Interviewer: The target is the prevent-host-death protein from Streptomyces, with this sequence: MPISLRAAALRTALERAADEPARLLATPHGIRVYVTAPTDPAAWGRTIAALNSADGWGSTDSSGRTEVWAQIDDEVNP

The starting binder is an antibody Fv, with these variable domains: VH: QVQLVQSGAEVKKPGSSVKVSCKASGGSFSKTILNISWVRQAPGQGLEWMGGIIIISDYTNYAQKFQGRVTITADESTSTAYMELSSLRSEDTAVYYCARGPSFDYLDVWGQGTTVTVSS VL: DIQMTQSPSSVSTSVGDRVTITCRASQDRPLLYAWYQQKPGKAPKLLIYDIDTLHSGVPSRFSGSGSGTDFTLTISTLQPEDFATYYCQQYRNMRVTFGGGTKVDIK

The two are predicted to dock like this:
């Protein structure tokens, strides 16, 4: 399924900021983009800036490593 | 098992500042996402989030109400976070908690609380 | 900041009753949510995170649900130790907001 230009731009921005490959997850409300949390303070600064461009962001440790994620919400038709 | 231990109770005059410490023990700060939040509770009132910090990056975010009066810092080498609240008023009388989670979205370990009383 | 409206503010109830507590976020998109229990003189205790995931050691009589802006904590069969104040919490972008709290008292 193609992703929006905004989600593609977010993926690129997060990969560049964190210097880590991103993974995408489709959710009922949009696309989440995950990267491994950076371990360097400067990379964290860039990563937070990219995360703040999204509709929402957070973190998870469910994969056994710390990841941060950002979500681009879809508009759901009535 | 991580525990958060806070500094002791304080009595302050209006217009002064208070700095509360929160030391992690039984574990260490995470390298990547250790975040500490500060939450206060006035007598008989609900919980109020003040702000938080990502320790490794010193990135902070503050509730709009406290922007300009609160400063949250951390010292990774001592596993201690600090919250400083300036220009104290009587309505700042509260118990101040530090809390953390393994991610940003919930707080699973809470400190014991630090009572700050602001009176003339 | 996102506002959280929690209701009811208090409930008088009896052991064995079903208790339902509701929170509404001011934003109409899904957020990450948690629920906390607090007893007098104690720090809050995490009950539920990620809407419906029970924290370790929390009895199964507690459950969470919700979607959009409306989120619910349910205590299916109230026990004596469940008389406490309950808070919802939302998270978005490293910003946290608590609901106003619900005091669950003995009738």

Where do they meet?

Designer: The site centres on a target strand running from Asp55 to Thr60, followed by Asp61 in a loop. Other strands supply Arg32, Trp69 and Asp73, and a helical stretch presents Trp44, Ile48 and Asn52. The binder's heavy-chain CDR-H2 lies against the helix, both CDR3 loops meet the central strand, and light-chain CDR-L1 reaches Trp69 and Asp73.

Numbering is sequential along each chain and follows no antibody scheme. All the structures and binding effects discussed here are computed predictions, not measurements.

Interviewer: Does the first substitution, light-chain Y91L, make the association less stable?

Designer: No, predicted stability is about the same. Light-chain Tyr91, in CDR-L3, rests against target Gly58, whereas leucine finds no lasting contact. That suggests the ring's touch on the strand contributes little. The starting design remains the running best.

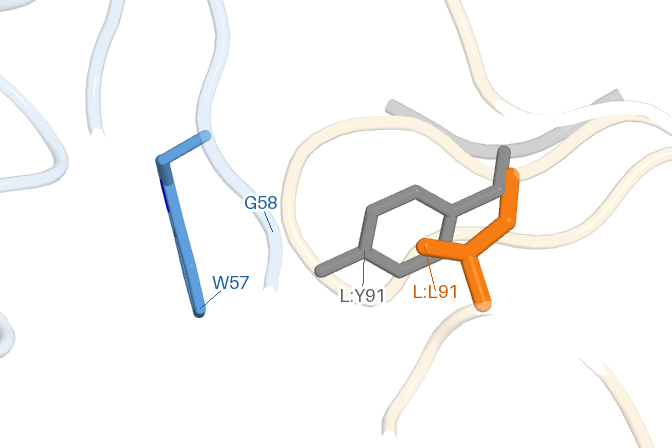
Light-chain Y91L beside target Trp57 and Gly58, with the old side chain in gray, the new one in orange and target residues in blue. In every panel, a dashed line is a polar contact in that particular model; only those that persist from model to model count as bonds in the text.

Interviewer: Choose one label for heavy-chain F104I: beneficial, detrimental or neutral.

Designer: Neutral, by prediction. Heavy-chain Phe104, in CDR-H3, lies along target Trp57, Gly58 and Ser59 and makes a backbone hydrogen bond to Ser59. Isoleucine loses the packing against Ser59 but keeps the rest, so a branched hydrophobic side chain seems an adequate stand-in in this design. With no gain, phenylalanine stays.

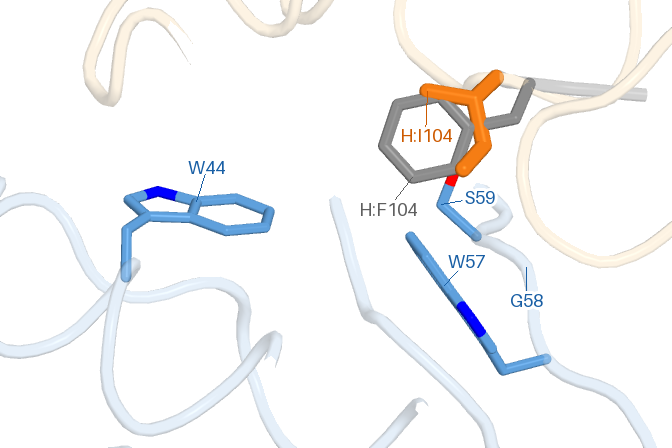
Heavy-chain F104I with target Trp44, Trp57, Gly58 and Ser59.

Interviewer: Would you expect heavy-chain S103G to help the binder engage the target?

Designer: No, it is expected to hinder engagement. Heavy-chain Ser103 sits against target Ser59 and Thr60. With glycine the binder cannot be placed reliably, so there are no new contacts to compare. Removing the side chain may cost that packing and make CDR-H3 too flexible. Serine is retained.

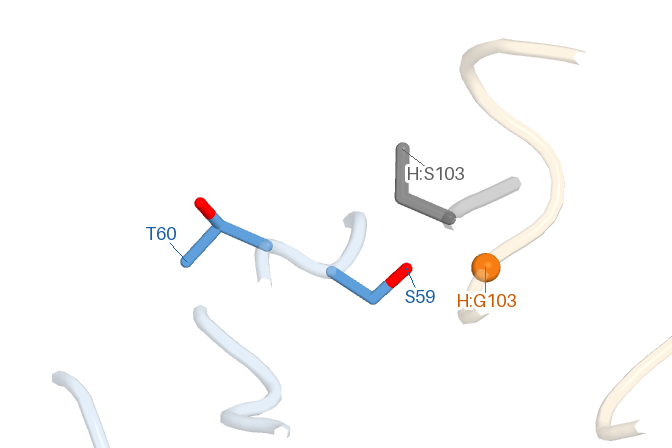
Heavy-chain S103G with target Ser59 and Thr60.

Interviewer: What is the expected affinity change for heavy-chain Y59V together with light-chain M94I?

Designer: A large predicted decrease. Heavy-chain Tyr59, in CDR-H2, leans on target Ile48, and light-chain Met94, in CDR-L3, on target Trp57. The variant has no trustworthy modelled arrangement. Both replacements are shorter and branch close to the backbone, so they may fail to reach those partners, but the trial cannot apportion the blame. Neither is kept.

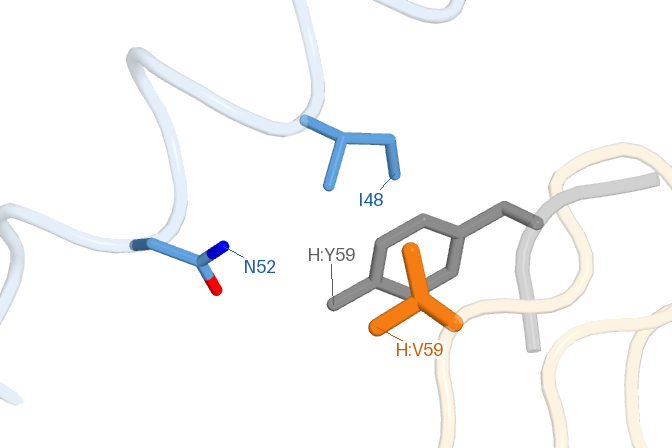
Heavy-chain Y59V with target Ile48 and Asn52.

Interviewer: Would light-chain L32E make the binder better?

Designer: Probably, yes: predicted binding improves. Light-chain Leu32, in CDR-L1, touches target Trp69. Glutamate preserves that contact and adds a salt bridge to the target's Arg32. Its methylene groups can lie against a ring while its carboxylate meets a positive charge, which plausibly suits this mixed patch. The substitution joins the running best.

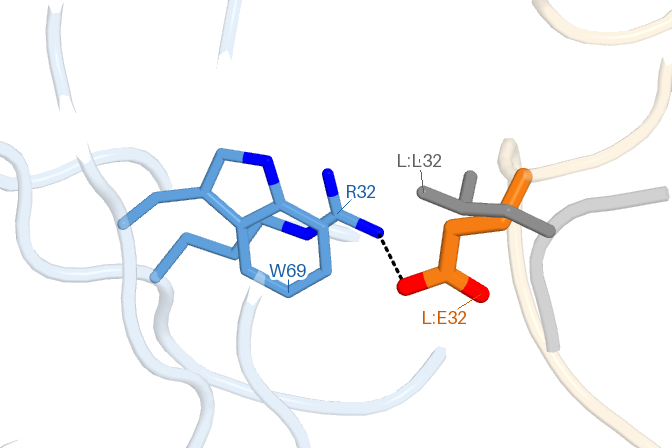
Light-chain L32E with target Arg32 and Trp69.

Interviewer: How would you characterise the impact of heavy-chain S103P on the bound state?

Designer: The modelled bound state is destabilised. Where serine touches target Ser59 and Thr60, proline touches Ser59 and Asp61 and makes a backbone hydrogen bond to Ser59. Next door, heavy-chain Phe104 loses contact with target Gly58. Proline's rigid ring may bend the loop into a poorer fit, outweighing the new bond. The running best is unchanged.

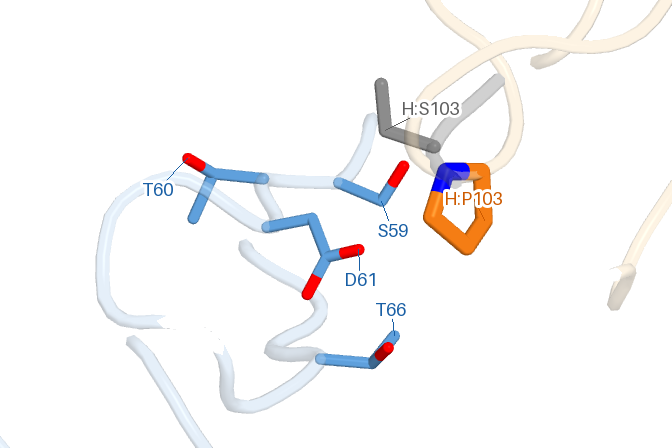
Heavy-chain S103P with target Ser59, Thr60, Asp61 and Thr66.

Interviewer: Does heavy-chain F104S make the association less stable?

Designer: Yes, association is predicted to become less stable. In the running best, the phenyl ring contacts target Trp44 as well as Trp57, Gly58 and Ser59. Serine hydrogen-bonds to the Ser59 backbone but supplies none of that packing, and the binder shifts.

Heavy-chain Pro102 gains a backbone hydrogen bond with target Asp61, and light-chain Tyr91 meets target Trp69, while heavy-chain Leu34 and Ile56 part from target Trp44 and Pro41, respectively. The new contacts apparently cannot repay the lost hydrophobic ones, so phenylalanine stays.

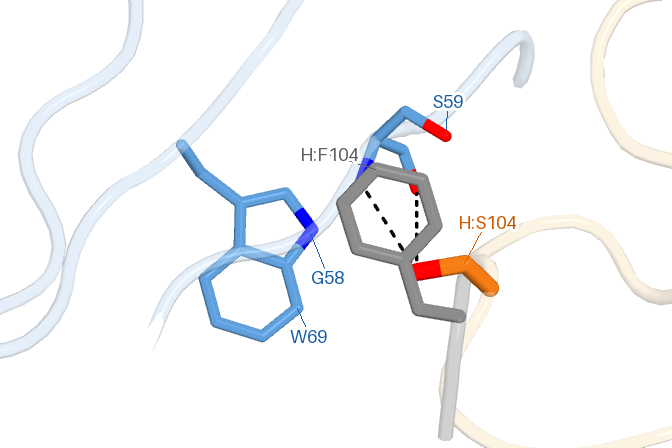
Heavy-chain F104S, with the old binder laid onto the new pose, beside target Gly58, Ser59 and Trp69.

Interviewer: Is light-chain N93I beneficial, detrimental or neutral?

Designer: Strongly detrimental, in the prediction. Light-chain Asn93, in CDR-L3, nestles against target Trp57, pairs with it backbone to backbone and makes a further hydrogen bond to its backbone. The isoleucine variant's placement is uncertain. Isoleucine has no side-chain amide, so I infer that it undermines a polar anchor on the strand. It is not carried forward.

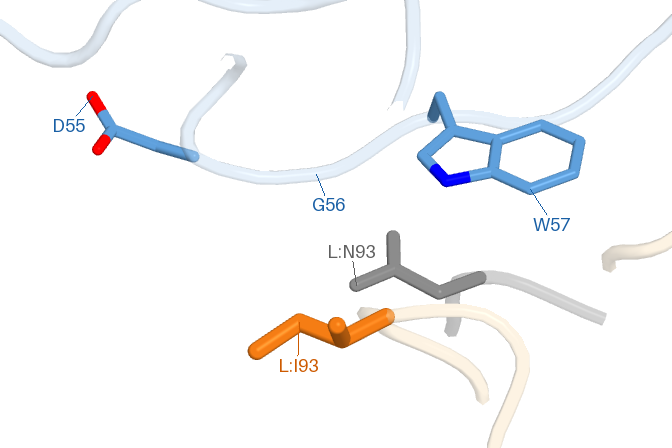
Light-chain N93I with target Asp55, Gly56 and Trp57.

Interviewer: Would you expect light-chain R92L to help engagement?

Designer: Yes, it is predicted to help. Light-chain Arg92, also in CDR-L3, hydrogen-bonds to the backbone of target Asp55. Leucine instead settles against target Gly56, whose lack of a side chain may leave room for a nonpolar neighbour.

Light-chain Arg29 takes over the bond to Asp55, light-chain Pro30 meets target Gln71, and heavy-chain Tyr106 meets target Asp61. The binder thus seems to gain packing without leaving that backbone unpartnered. The running best now carries light-chain L32E and R92L.

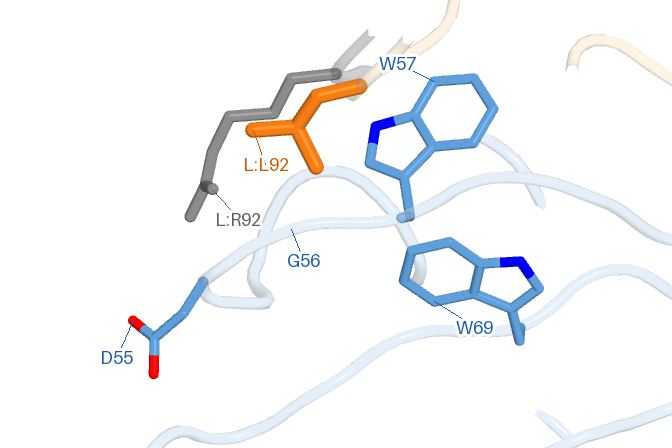
Light-chain R92L with target Asp55, Gly56, Trp57 and Trp69.

Interviewer: What affinity change is expected from heavy-chain Y59R with light-chain D28E?

Designer: A large decrease is predicted. Heavy-chain Tyr59 covers target Ile48, while light-chain Asp28, in CDR-L1, only grazes target His29. No dependable pose emerges for the variant. A charged arginine may be a poor partner for hydrophobic Ile48, and both trials that replace this tyrosine fare badly. Each includes a second substitution, however, so its importance remains an inference. The pair is dropped.

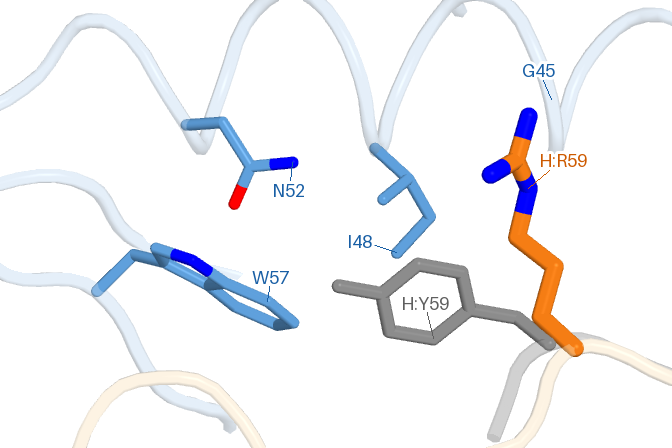
Heavy-chain Y59R with target Gly45, Ile48, Asn52 and Trp57.

Interviewer: Would heavy-chain S103K with light-chain M94F make the binder better?

Designer: Probably, yes: computed binding improves. Lysine keeps serine's contacts with target Ser59 and Thr60 and extends to Asp61, forming a salt bridge. Phenylalanine, like methionine, lies against target Trp57, now offering ring against ring.

Elsewhere, heavy-chain Tyr59 gains a hydrogen bond to target Asn52, and heavy-chain Phe104 regains contact with target Trp44. In exchange, heavy-chain Pro102 loses its contacts with target Asp61 and Thr66, and heavy-chain Tyr106 its hydrogen bond to Asp61. Charge pairing, aromatic packing or both could account for the gain. Both substitutions enter the running best.

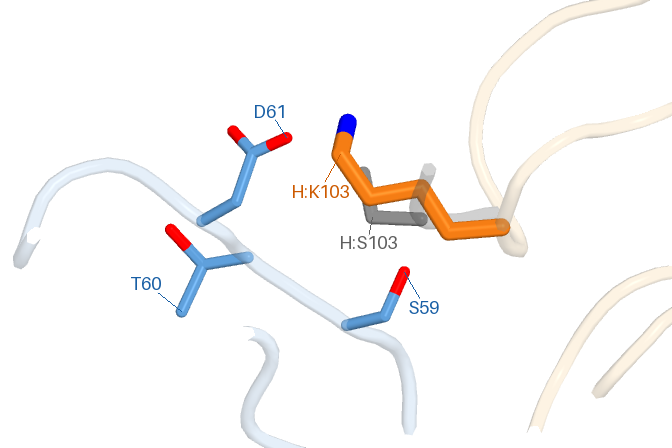
Heavy-chain S103K with target Ser59, Thr60 and Asp61.

Interviewer: How do heavy-chain F104I and D105N together affect the bound state?

Designer: The modelled bound state is greatly destabilised. Isoleucine keeps the contacts with target Trp57 and Ser59, including the backbone hydrogen bond, but loses Trp44. Heavy-chain Asp105 has no consistent target partner, whereas asparagine hydrogen-bonds to Ser59 and its backbone. Light-chain Asp50 also ends up near target Asp61, bringing like charges together. Lost aromatic packing and repulsion may outweigh the added bonds, though this trial alone cannot separate them. Neither substitution is kept.

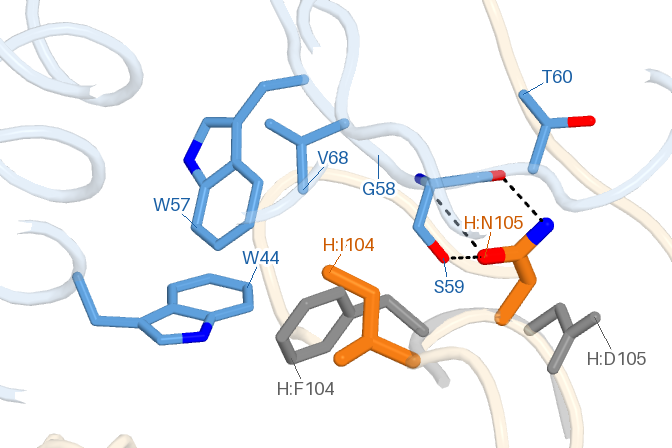
Heavy-chain F104I and D105N with target Trp44, Trp57, Gly58, Ser59, Thr60 and Val68.

Interviewer: Does heavy-chain F104I alone make the running best's association less stable?

Designer: Yes, it is predicted to be far less stable. Isoleucine lies along target Trp57, Gly58 and Ser59 and keeps the backbone bond, but again misses Trp44. So a large loss does not require heavy-chain D105N.

The same substitution is neutral in the starting design, where heavy-chain Phe104 has no Trp44 contact to lose. The ring appears to matter more once it spans the target's strand and helix, so tolerance in one design need not transfer to another. Phenylalanine stays.

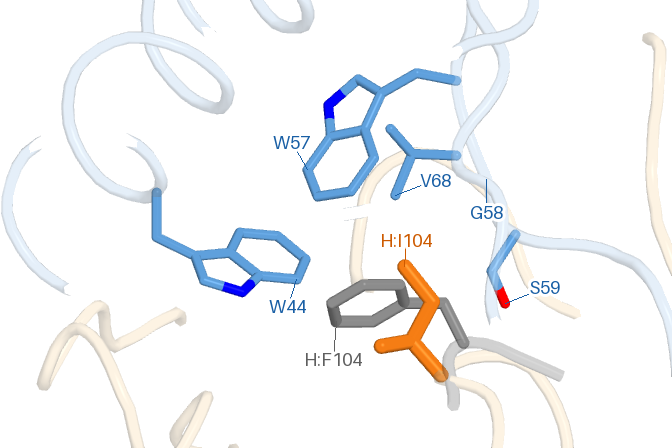
Heavy-chain F104I with target Trp44, Trp57, Gly58, Ser59 and Val68.

Interviewer: Which label fits heavy-chain N35S: beneficial, detrimental or neutral?

Designer: Detrimental, as computed. Neither asparagine nor serine at this CDR-H1 position holds a contact with the target, so the contacts do not explain the result. Asparagine might help support the binding loops from within the antibody. It remains in the running best.

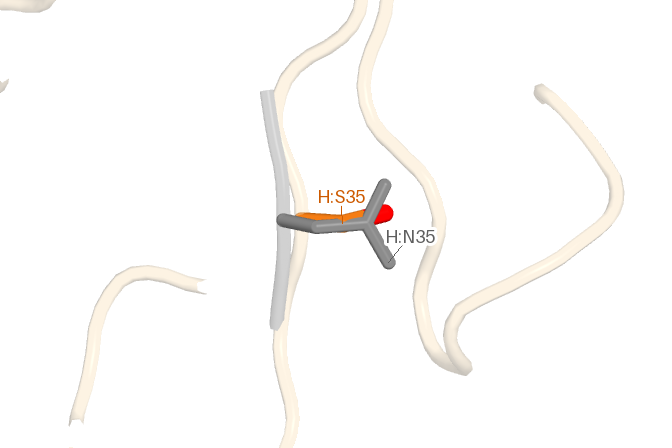
Heavy-chain N35S, with no target residue close enough to be drawn.

Interviewer: Would you expect light-chain R29S to help the binder engage?

Designer: No, it is expected to hinder engagement severely. Light-chain Arg29, in CDR-L1, forms a salt bridge with target Asp73 and a hydrogen bond to the Asp55 backbone. Short, uncharged serine makes neither, which is the likeliest cause. Heavy-chain Phe104 also picks up target Gly58, while heavy-chain Ile56 loses target Pro41. Arginine is retained.

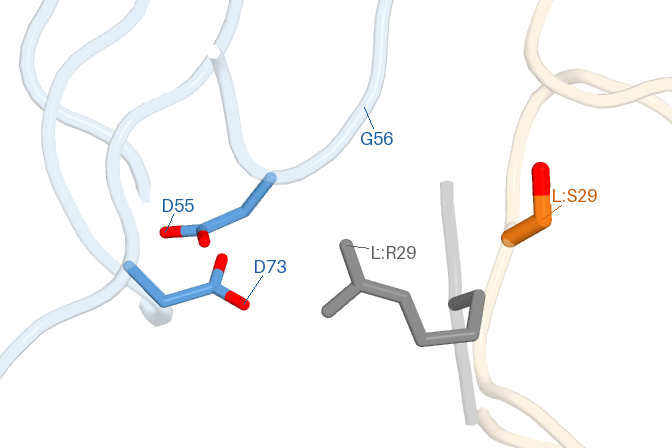
Light-chain R29S with target Asp55, Gly56 and Asp73.

Interviewer: What is the expected affinity change for light-chain R29A?

Designer: A large predicted decrease. Alanine likewise gives up target Asp55 and Asp73, and heavy-chain Phe104 again gains target Gly58. This time the contact with target Pro41 survives, which points to arginine's missing charge and reach as the shared problem. The running best stands.

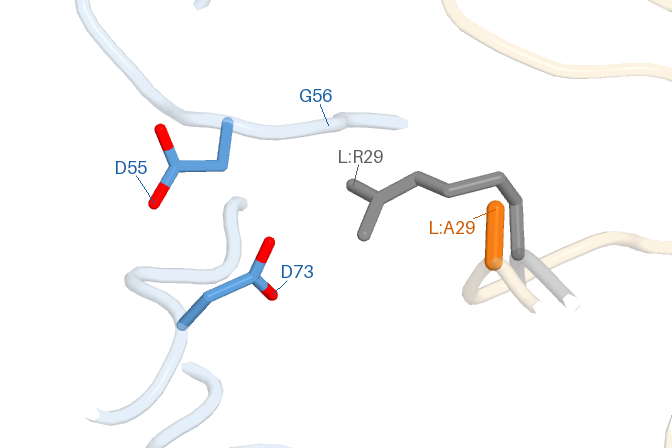
Light-chain R29A with target Asp55, Gly56 and Asp73.

Interviewer: Which design is best overall?

Designer: The one carrying light-chain L32E, R92L and M94F with heavy-chain S103K: VH: QVQLVQSGAEVKKPGSSVKVSCKASGGSFSKTILNISWVRQAPGQGLEWMGGIIIISDYTNYAQKFQGRVTITADESTSTAYMELSSLRSEDTAVYYCARGPKFDYLDVWGQGTTVTVSS VL: DIQMTQSPSSVSTSVGDRVTITCRASQDRPLEYAWYQQKPGKAPKLLIYDIDTLHSGVPSRFSGSGSGTDFTLTISTLQPEDFATYYCQQYLNFRVTFGGGTKVDIK

It is predicted to bind far better than the starting design, and its interface is modelled with confidence.

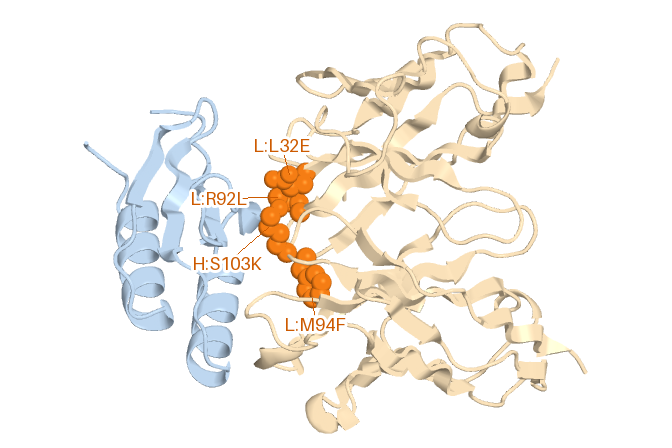
The whole final complex, with the target in pale blue, the binder in pale orange and side chains that differ from the start as orange spheres.

Interviewer: What does this target want from a binder?

Designer: The predictions favor hydrogen bonds along the central strand, from light-chain Asn93 to target Trp57 and from the backbone of heavy-chain Phe104 to target Ser59. Around these they favor hydrophobic packing: an aromatic ring at heavy-chain 104 spanning target Trp44 and Trp57, and leucine at light-chain 92 over target Gly56. Heavy-chain Tyr59 on the helix and light-chain Phe94 on target Trp57 fit that picture, although neither is tested alone.

At the edges they favor long, complementary charged side chains, most clearly light-chain Arg29 facing target Asp73. Heavy-chain Lys103 facing target Asp61 is supported as part of a pair. Glutamate is favored at light-chain 32, though its salt bridge to target Arg32 is not among the final design's contacts.

They disfavor glycine or proline at heavy-chain 103, small side chains at light-chain 29, isoleucine at light-chain 93, and losing the heavy-chain 104 ring once it reaches the helix. They also favor keeping heavy-chain Asn35, even though it has no steady hold on the target.